The starting design is a 92-residue helical minibinder set against a HEAT repeat domain-containing protein from Planctomycetaceae, possibly a single domain of it.

Target: MKLIALCLLTLTLIGCSNSTPAAPEVSPGLTEAQLVPTLQKIAETGKYDDVLQDLTVGLENAGHMQQAVAVQSFQEISDPEDVKKQAAQVLETIKK

Starting design: NLPLYKMVYEVIKFFFKKLKEIFEKIKNRPDKKETIIAIIKILRDFLFMIHDIKKELKKEDSEENKKFIKELEELMKEIFEFMNELLEHLNN

Predicted complex (target, then binder):
């Protein structure tokens, strides 16, 4: 039922040309100040499960759309060491 | 509850196709960036939904579930490819 509700919710978002969807509001995303420390911890541990949605939304809110897509791809990576490497790469692009 | 997950998969595929059609209609418009960002956020939700379905299917070790997991992984790959295409147009 939860998955069906999310599908219906995304349908309503397609109807809006200029909206920032936030439903359900389980998390508004990490703040900009939290982005770097969170990526550092993932780069050190390879663990992202508890924070990935908050990190992705936080990167979107900060205007880092490319980085938001990049961190979401952690879900496709089976080796924690490769997760660490990608997190370090994302971190480097944010620090500039 | 495989029939339910297959229905969700078909719904995601249908809307993924519609989002690609929307992008084709708006990609040359000067006001395209907000729509591109909105599409990326919808695709983000699809990826989390697909990931959750994969987790539930892995709780039952069956050949039917393994086959469906591969279909879900293929759809995730297509979604990521489209998200990267959208990013190119967002930065251009």
């Amino acid at each position: 039922m939860k998955l069906i509700a999310l599908c219906l919710l995304t349908l309503t978002l397609i109807g809006c040309s200029n909206s920032t969807p936030a439903a359900p509001e389980v998390s508004p995303g990490l703040t900009e100040a939290q982005l770097v420390p969170t990526l550092q911890k993932i780069a050190e541990t390879g663990k992202y499960d508890d924070v990935l949605q908050d990190l992705t939304v936080g990167l979107e809110n900060a205007g880092h759309m490319q980085q938001a897509v990049a961190v979401q791809s952690f879900q496709e990576i089976s080796d924690p060491e490769d997760v660490k490497k990608q997190a370090a790469q994302v971190l480097e692009t944010i620090k500039k | 509850n495989l029939p339910l997950y297959k229905m969700v998969y078909e719904v995601i595929k249908f809307f993924f196709k519609k989002l690609k059609e929307i992008f084709e209609k708006i990609k040359n418009r000067p006001d395209k960036k907000e729509t591109i960002i909105a599409i990326i956020k919808i695709l983000r939700d699809f990826l989390f939904m697909i990931h959750d379905i994969k987790k539930e299917l892995k709780k039952e070790d069956s050949e039917e579930n393994k086959k469906f997991i591969k279909e879900l992984e293929e759809l995730m790959k297509e979604i990521f490819e489209f998200m990267n295409e959208l990013l190119e147009h967002l930065n251009n």

Every structure here is a computer model of the two proteins together, and every outcome is predicted from such models, not measured.

The binder meets the target with its second and third helices. Its Ile37, Ile40, Met83, Leu87 and Leu90 cover a nonpolar patch around target Met65 and Val69. Binder Lys41 lies against target Glu60, while Arg44 forms a salt bridge with that glutamate and a backbone hydrogen bond to target Gln72. Further along, binder Leu47, Phe48, His51 and Phe80 rest on a more polar surface that includes target Gln53, Gln72, Gln75 and Glu76.

## Step 1: Leu4→Met and His51→Arg

Binder Leu4, in helix 1, has no regular target contact; His51, in helix 2, leans on target Gln75. The pair is predicted to stabilize the complex, and both substitutions are carried forward. Arg51 keeps Gln75 and reaches target Asp49 with a salt bridge and a hydrogen bond to its backbone. As the binder resettles, its Lys55 also pairs with Asp49. Met4 stays off the interface, so charge pairing is the likelier cause.

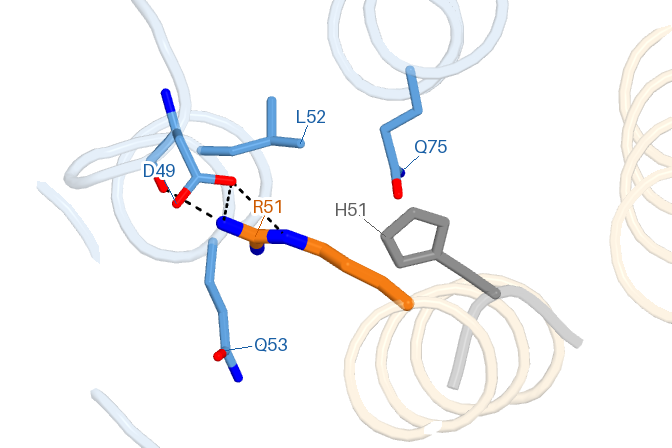
His51→Arg near target Asp49 and Gln75, with the old side chain gray, the new one orange and target residues blue. Throughout, dashed lines are the polar contacts of just the one model drawn; the description keeps to bonds found in a majority of the models.

## Step 2: Phe15→Leu and Ile26→Met

Neither of these helix 1 residues consistently meets the target. Predicted binding is about level with the best design so far, and the pair is set aside. The binder moves and Leu15 grazes target Leu11, probably too lightly to matter, while Met26 finds no partner.

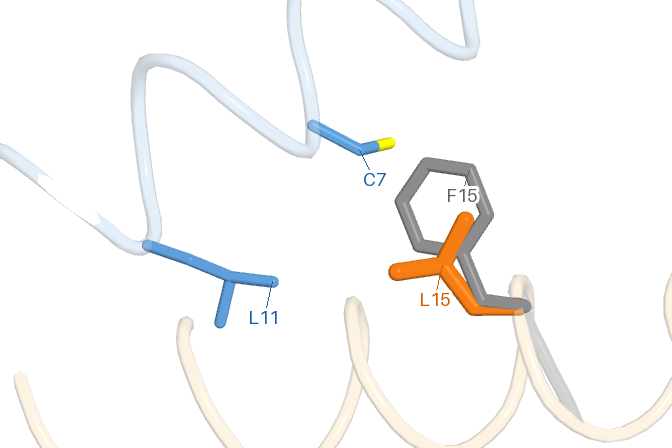
Phe15→Leu near target Cys7 and Leu11, with the earlier binder overlaid on the new pose.

## Step 3: Phe15→Ile and Met83→Tyr

Phe15 is off the interface, whereas Met83, in helix 3, covers target Val69. Expected stability hardly changes, so neither substitution is kept. Ile15 brushes target Thr10 and Tyr83 still covers Val69, suggesting room for a ring, although binder Arg44 and Leu87 ease away from target Gln72 and Met65, respectively.

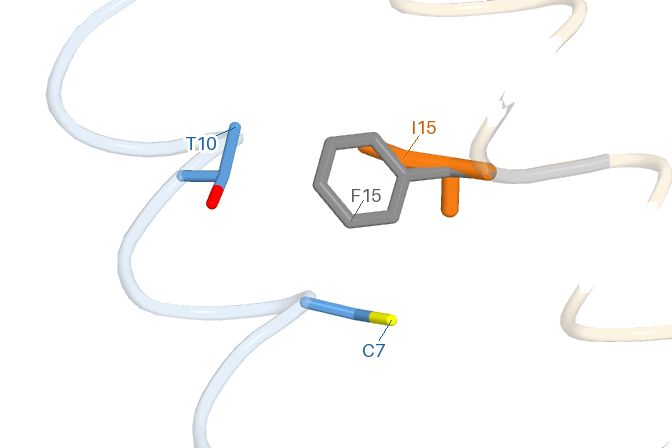
Phe15→Ile near target Cys7 and Thr10, with the earlier binder overlaid.

## Step 4: Phe15→Glu and Ile40→Tyr

Ile40, in helix 2, sits against target Met65; Phe15 has no partner. The variant is expected to be neither a stronger nor a weaker binder and is not retained. Glu15 meets target Leu9. Tyr40 touches target Met65 and Val69 and hydrogen-bonds to Glu60 and Gln72. Binder Leu90 leaves Met65, which may offset these gains.

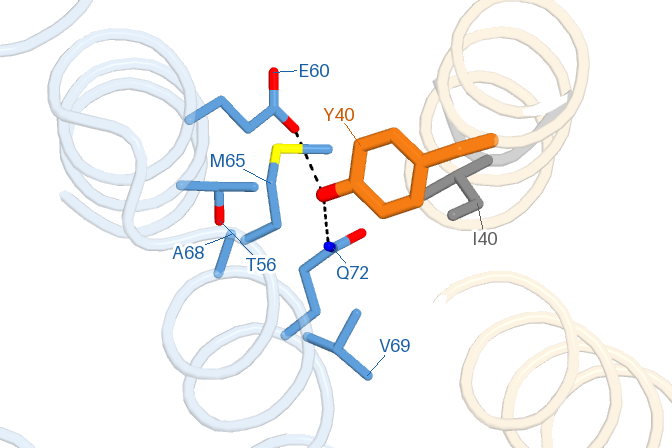
Ile40→Tyr among target Glu60, Met65, Val69 and Gln72.

## Step 5: Arg44→Leu and Phe80→Ile

Arg44, in helix 2, pairs with target Glu60 and touches Val57 and Gln72. Phe80, in helix 3, spans target Gln72, Ser73 and Glu76. The substitutions are predicted to destabilize the complex greatly and are dropped. Leu44 touches target Thr56, Glu60 and Gln72 but cannot form a salt bridge, and the smaller Ile80 misses Ser73. Either loss could contribute.

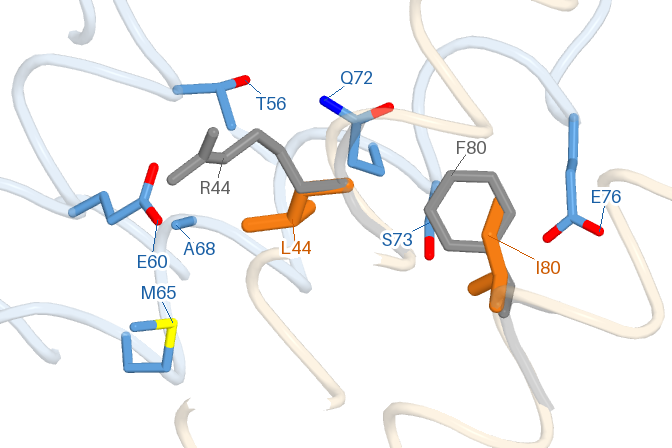
Arg44→Leu and Phe80→Ile near target Glu60, Gln72, Ser73 and Glu76, with the earlier binder overlaid.

## Step 6: Ile42→Val and Phe48→Gln

In helix 2, Ile42 touches target Leu8, and Phe48 lies across Leu52, Gln53, Thr56 and Gln72. This is expected to be a weaker binder and is discarded. Val42 loses contact, Gln48 retains only Gln53, and binder Arg51 parts from target Asp49. New hydrogen bonds elsewhere, to target Gln53 and Gln75, apparently cannot replace the ring's broad coverage and the lost charge pair.

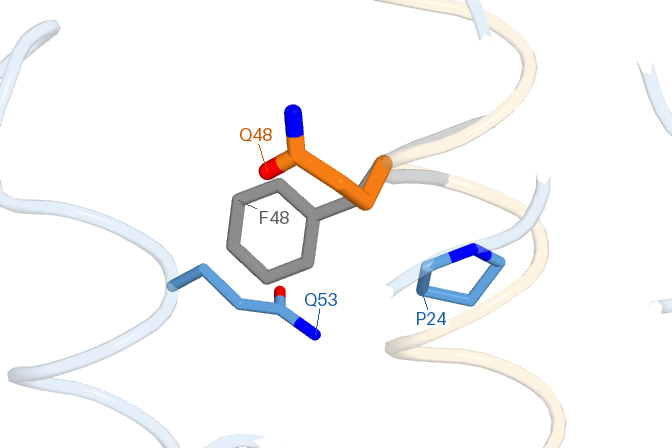
Phe48→Gln near target Pro24 and Gln53, with the earlier binder overlaid.

## Step 7: Leu47→Ile and Phe80→Met

Leu47, in helix 2, only skims target Gln72 and Gln75, while Phe80 covers Gln72, Ser73 and Glu76. Predicted stability is about the same, and the best design so far stands. Both replacements reproduce the old contacts, suggesting that a long, flexible nonpolar chain can stand in for the ring at position 80.

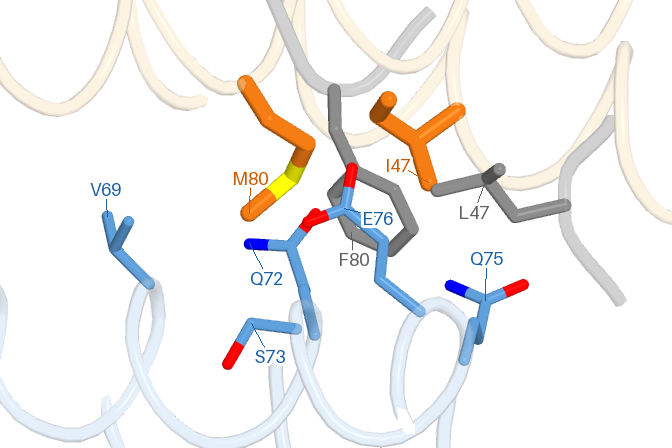
Phe80→Met and Leu47→Ile beside target Gln72, Ser73, Gln75 and Glu76.

## Step 8: Leu47→Gln and Met83→Ile

Leu47 lightly contacts target Gln72 and Gln75, and Met83 rests on Val69. The pair is predicted to destabilize the complex and is not kept. Gln47 hydrogen-bonds to Gln72 and Ile83 retains Val69, but binder Arg44 and Met76 lose their packing against Gln72 and Gln75, respectively. The cost may lie in these disturbed neighbours.

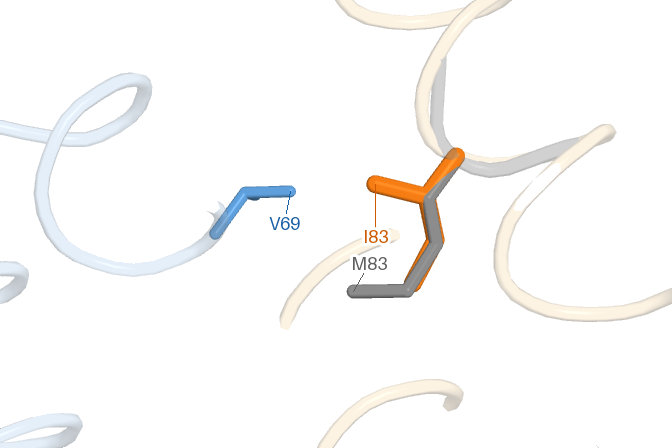
Met83→Ile beside target Val69, with the earlier binder overlaid.

## Step 9: Val11→Ala and Phe14→Tyr

Both residues belong to the binder's helix 1 and lack a lasting target contact. The complex is expected to be about as stable as before, and neither substitution is adopted. Ala11 and Tyr14 also stay clear of the target, which probably explains the indifference.

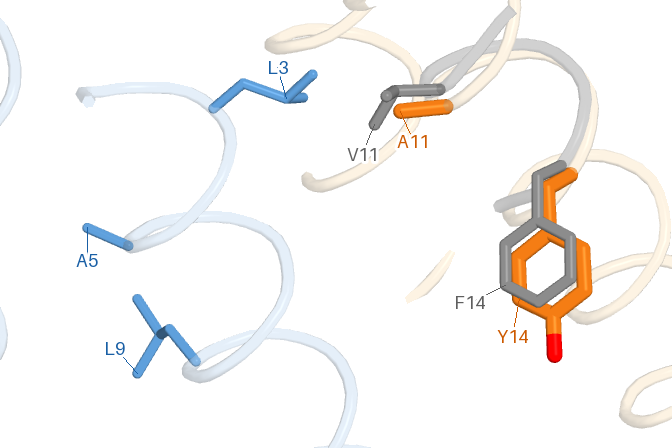
Val11→Ala and Phe14→Tyr with target Leu3, Ala5 and Leu9.

## Step 10: Lys18→Gln and Arg51→Gly

Lys18, in helix 1, is off the interface; Arg51 engages target Asp49 and Gln75. A weaker binder is expected, so both residues stay as they were. Gln18 makes no contact, and Gly51, with no side chain, gives up Asp49 and scarcely reaches Gln75. This supports the idea that arginine drives the gain in step 1.

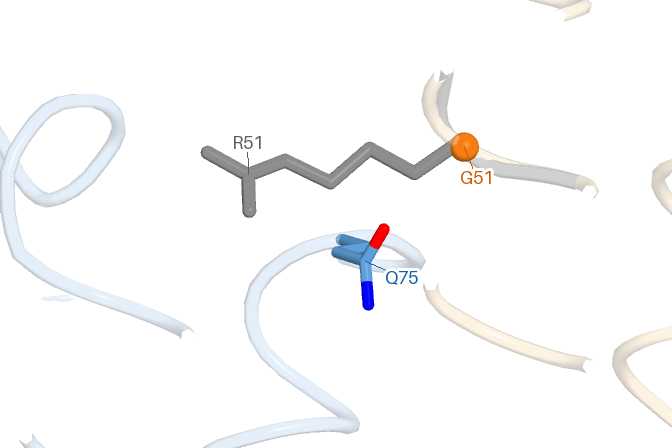
Arg51→Gly near target Gln75, with the earlier binder overlaid.

## Step 11: Ile42→Met and Phe80→Tyr

Ile42 contacts target Leu8, and Phe80 lies over Gln72, Ser73 and Glu76. The models predict a destabilized complex, and the pair is dropped. Met42 loses Leu8. Tyr80 keeps the ring's contacts and adds hydrogen bonds to target Gln75 and the Gln72 backbone. These may not repay the cost of stripping water from the hydroxyl, or the loss at position 42 may dominate.

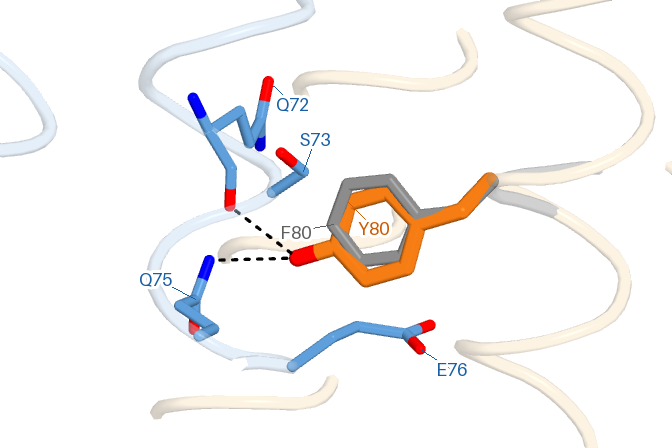
Phe80→Tyr near target Gln72, Ser73, Gln75 and Glu76, with the earlier binder overlaid.

## Step 12: Met49→Val and Phe80→Lys

Binder Met49, in helix 2, has no target partner; Phe80 spans target Gln72, Ser73 and Glu76. The variant is expected to be a much weaker binder and is discarded. Val49 remains out of contact. Lys80 gains a salt bridge with Glu76 but loses Ser73, and neighbouring packing against Gln72 and Gln75 loosens. Nonpolar coverage seems worth more here than charge pairing.

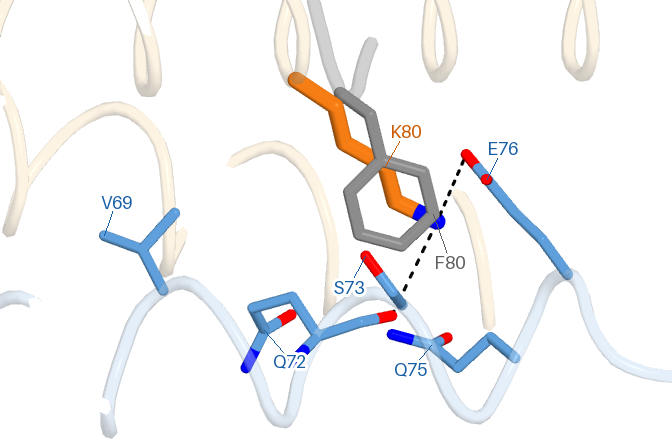
Phe80→Lys among target Gln72, Ser73 and Glu76.

## Step 13: Arg44→Met and Asp45→Ser

Arg44 bridges to target Glu60 and contacts Val57 and Gln72, while its neighbour Asp45 grazes target Ile4. A large destabilization is predicted, and neither substitution is kept. Met44 lies instead against target Ala68 and Val69, and Ser45 has no partner. As in step 5, removing the positive charge beside Glu60 is a plausible cause.

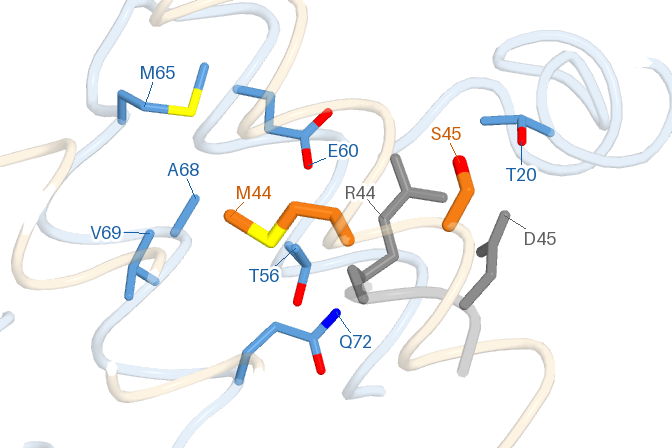
Arg44→Met and Asp45→Ser with target Glu60, Ala68, Val69 and Gln72.

## Step 14: Phe15→Tyr and Leu87→Glu

Phe15 is outside the interface, and Leu87, in helix 3, nestles among target Met65, Gln66 and Val69. The pair is predicted to destabilize the complex severely and is dropped. Tyr15 makes no contact. Glu87 hydrogen-bonds to Gln66 and keeps Val69 but loses Met65, while binder Phe48 and Phe80 also lose some coverage. A carboxylate probably sits poorly on this nonpolar patch.

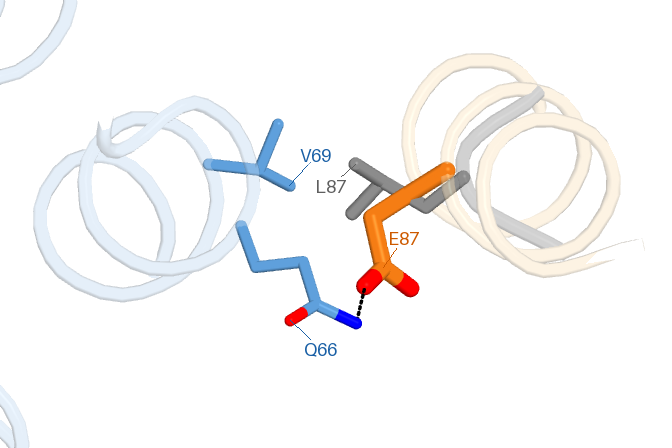
Leu87→Glu beside target Gln66 and Val69, with the earlier binder overlaid.

## Step 15: Asp45→Ala and Met76→Phe

Asp45 just reaches target Ile4, and binder Met76, in helix 3, rests on target Gln75. This is expected to be a stronger binder and becomes the best design so far. Ala45 has no partner, while Phe76 covers target Gln75 and Glu76, and binder Phe80 trades Glu76 for Val69. Arg44 loses its Gln72 packing and Arg51 its hydrogen bond to the target's Asp49 backbone. Broader aromatic coverage may outweigh those losses, though alanine's preference for helices could also help.

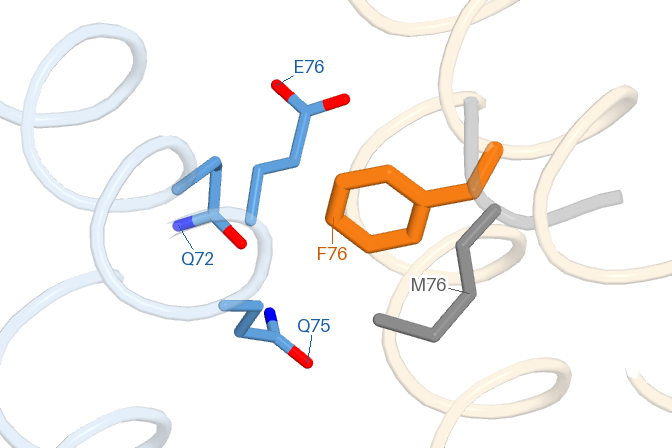
Met76→Phe beside target Gln72, Gln75 and Glu76.

## Step 16: Phe15→Glu and Ile40→Phe

Phe15 still lacks a partner, and Ile40 touches target Met65. The prediction is a weaker binder, so the pair is set aside. Glu15 meets target Ile14 and Phe40 adds Val69, but binder Lys41 leaves target Glu60. Unlike tyrosine in step 4, phenylalanine adds bulk without hydrogen bonds, which may matter, although the parent designs differ too.

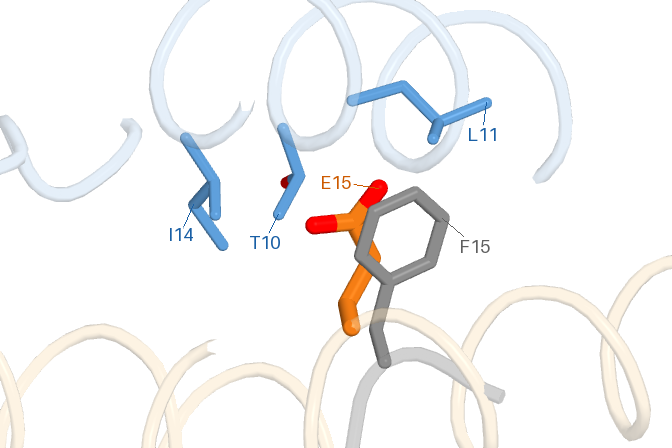
Phe15→Glu near target Thr10, Leu11 and Ile14.

## Step 17: Lys41→Leu and Ala45→Leu

In helix 2, Lys41 lies against target Glu60 and Ala45 is free of contacts. The substitutions are predicted to destabilize the complex and are not retained. Leu41 touches target Glu60 and Met65, Leu45 brushes Leu11, and binder Ile37 comes off Met65. Losing a positive charge near the glutamate may cost more than the new packing returns.

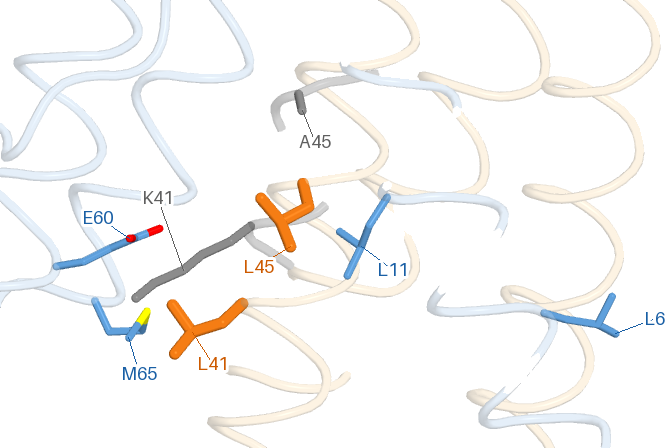
Lys41→Leu and Ala45→Leu with target Leu11, Glu60 and Met65.

## Step 18: Lys41→Asp and Arg44→Leu

Both residues face target Glu60, with Arg44 forming the salt bridge and also touching Thr56. The result is expected to be a weaker binder and is discarded. Leu44 contacts target Thr56, Glu60 and Gln72, while Asp41 puts a negative charge close to Glu60. Attraction has probably given way to repulsion.

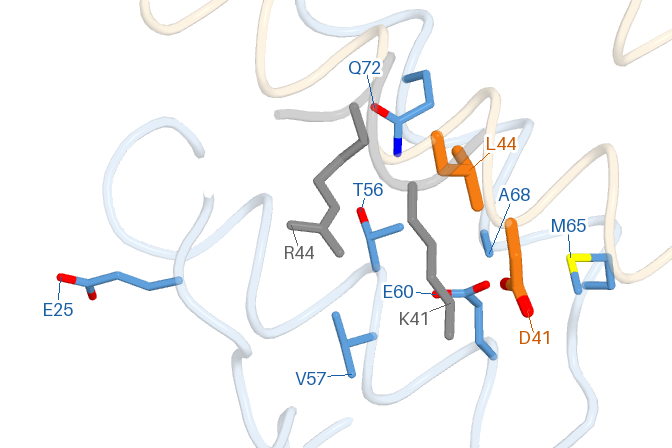
Arg44→Leu and Lys41→Asp near target Thr56, Glu60 and Gln72.

## Step 19: Met83→Glu and Leu87→Gln

Met83 covers target Val69, and Leu87 contacts Met65, Gln66 and Val69. The pair is predicted to destabilize the complex greatly and is dropped. The binder cannot be placed reliably, so no new contacts can be read. Replacing nonpolar cover with polar groups is a likely cause, in keeping with step 14.

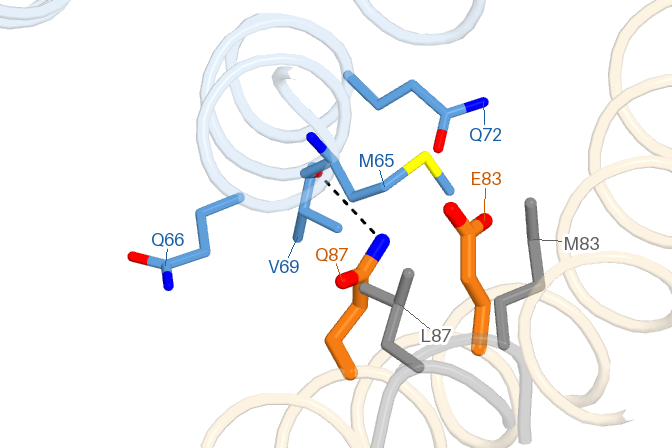
Leu87→Gln and Met83→Glu with target Met65, Gln66, Val69 and Gln72.

## What the predictions favor

The best design overall comes from step 15 and carries Leu4→Met, Asp45→Ala, His51→Arg and Met76→Phe. It is expected to be a much stronger binder than the starting design, and its interface is modelled with confidence.

Final design: NLPMYKMVYEVIKFFFKKLKEIFEKIKNRPDKKETIIAIIKILRAFLFMIRDIKKELKKEDSEENKKFIKELEELFKEIFEFMNELLEHLNN

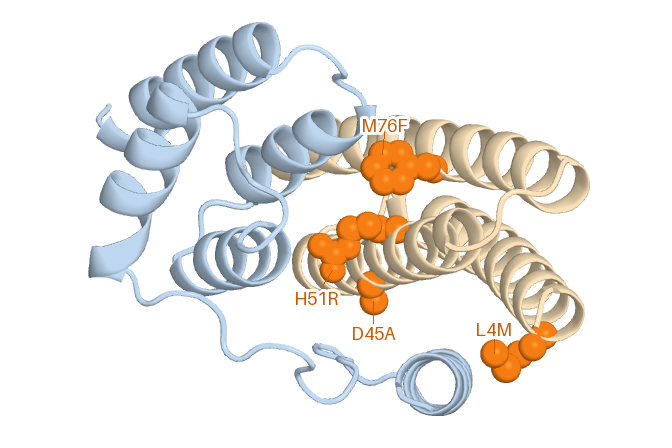
The final complex, with the target pale blue, the binder pale orange and side chains that differ from the start as orange spheres.

The predictions favor nonpolar cover over target Met65 and Val69, supplied by binder Ile37, Ile40, Met83, Leu87 and Leu90, with tyrosine tolerated at 40 or 83. They also favor broad nonpolar side chains on the glutamine-rich surface: Phe48 over target Leu52, Gln53, Thr56 and Gln72, Phe76 over Gln75 and Glu76, and phenylalanine or methionine at 80 over Gln72 and Ser73.

Positive charges are favored at binder positions 41 and 44, facing target Glu60, and at 51 and 55, near target Asp49. In the final model, Arg44 and Lys55 provide the clear salt bridges.

The changes to avoid are removing those charges, placing an acid beside Glu60, and putting polar or charged groups at binder positions 48, 80 or 87, even when they add a hydrogen bond or salt bridge. Substitutions confined to helix 1 bring no predicted gain. Because every step changes a pair of residues, these preferences for individual positions remain inferences.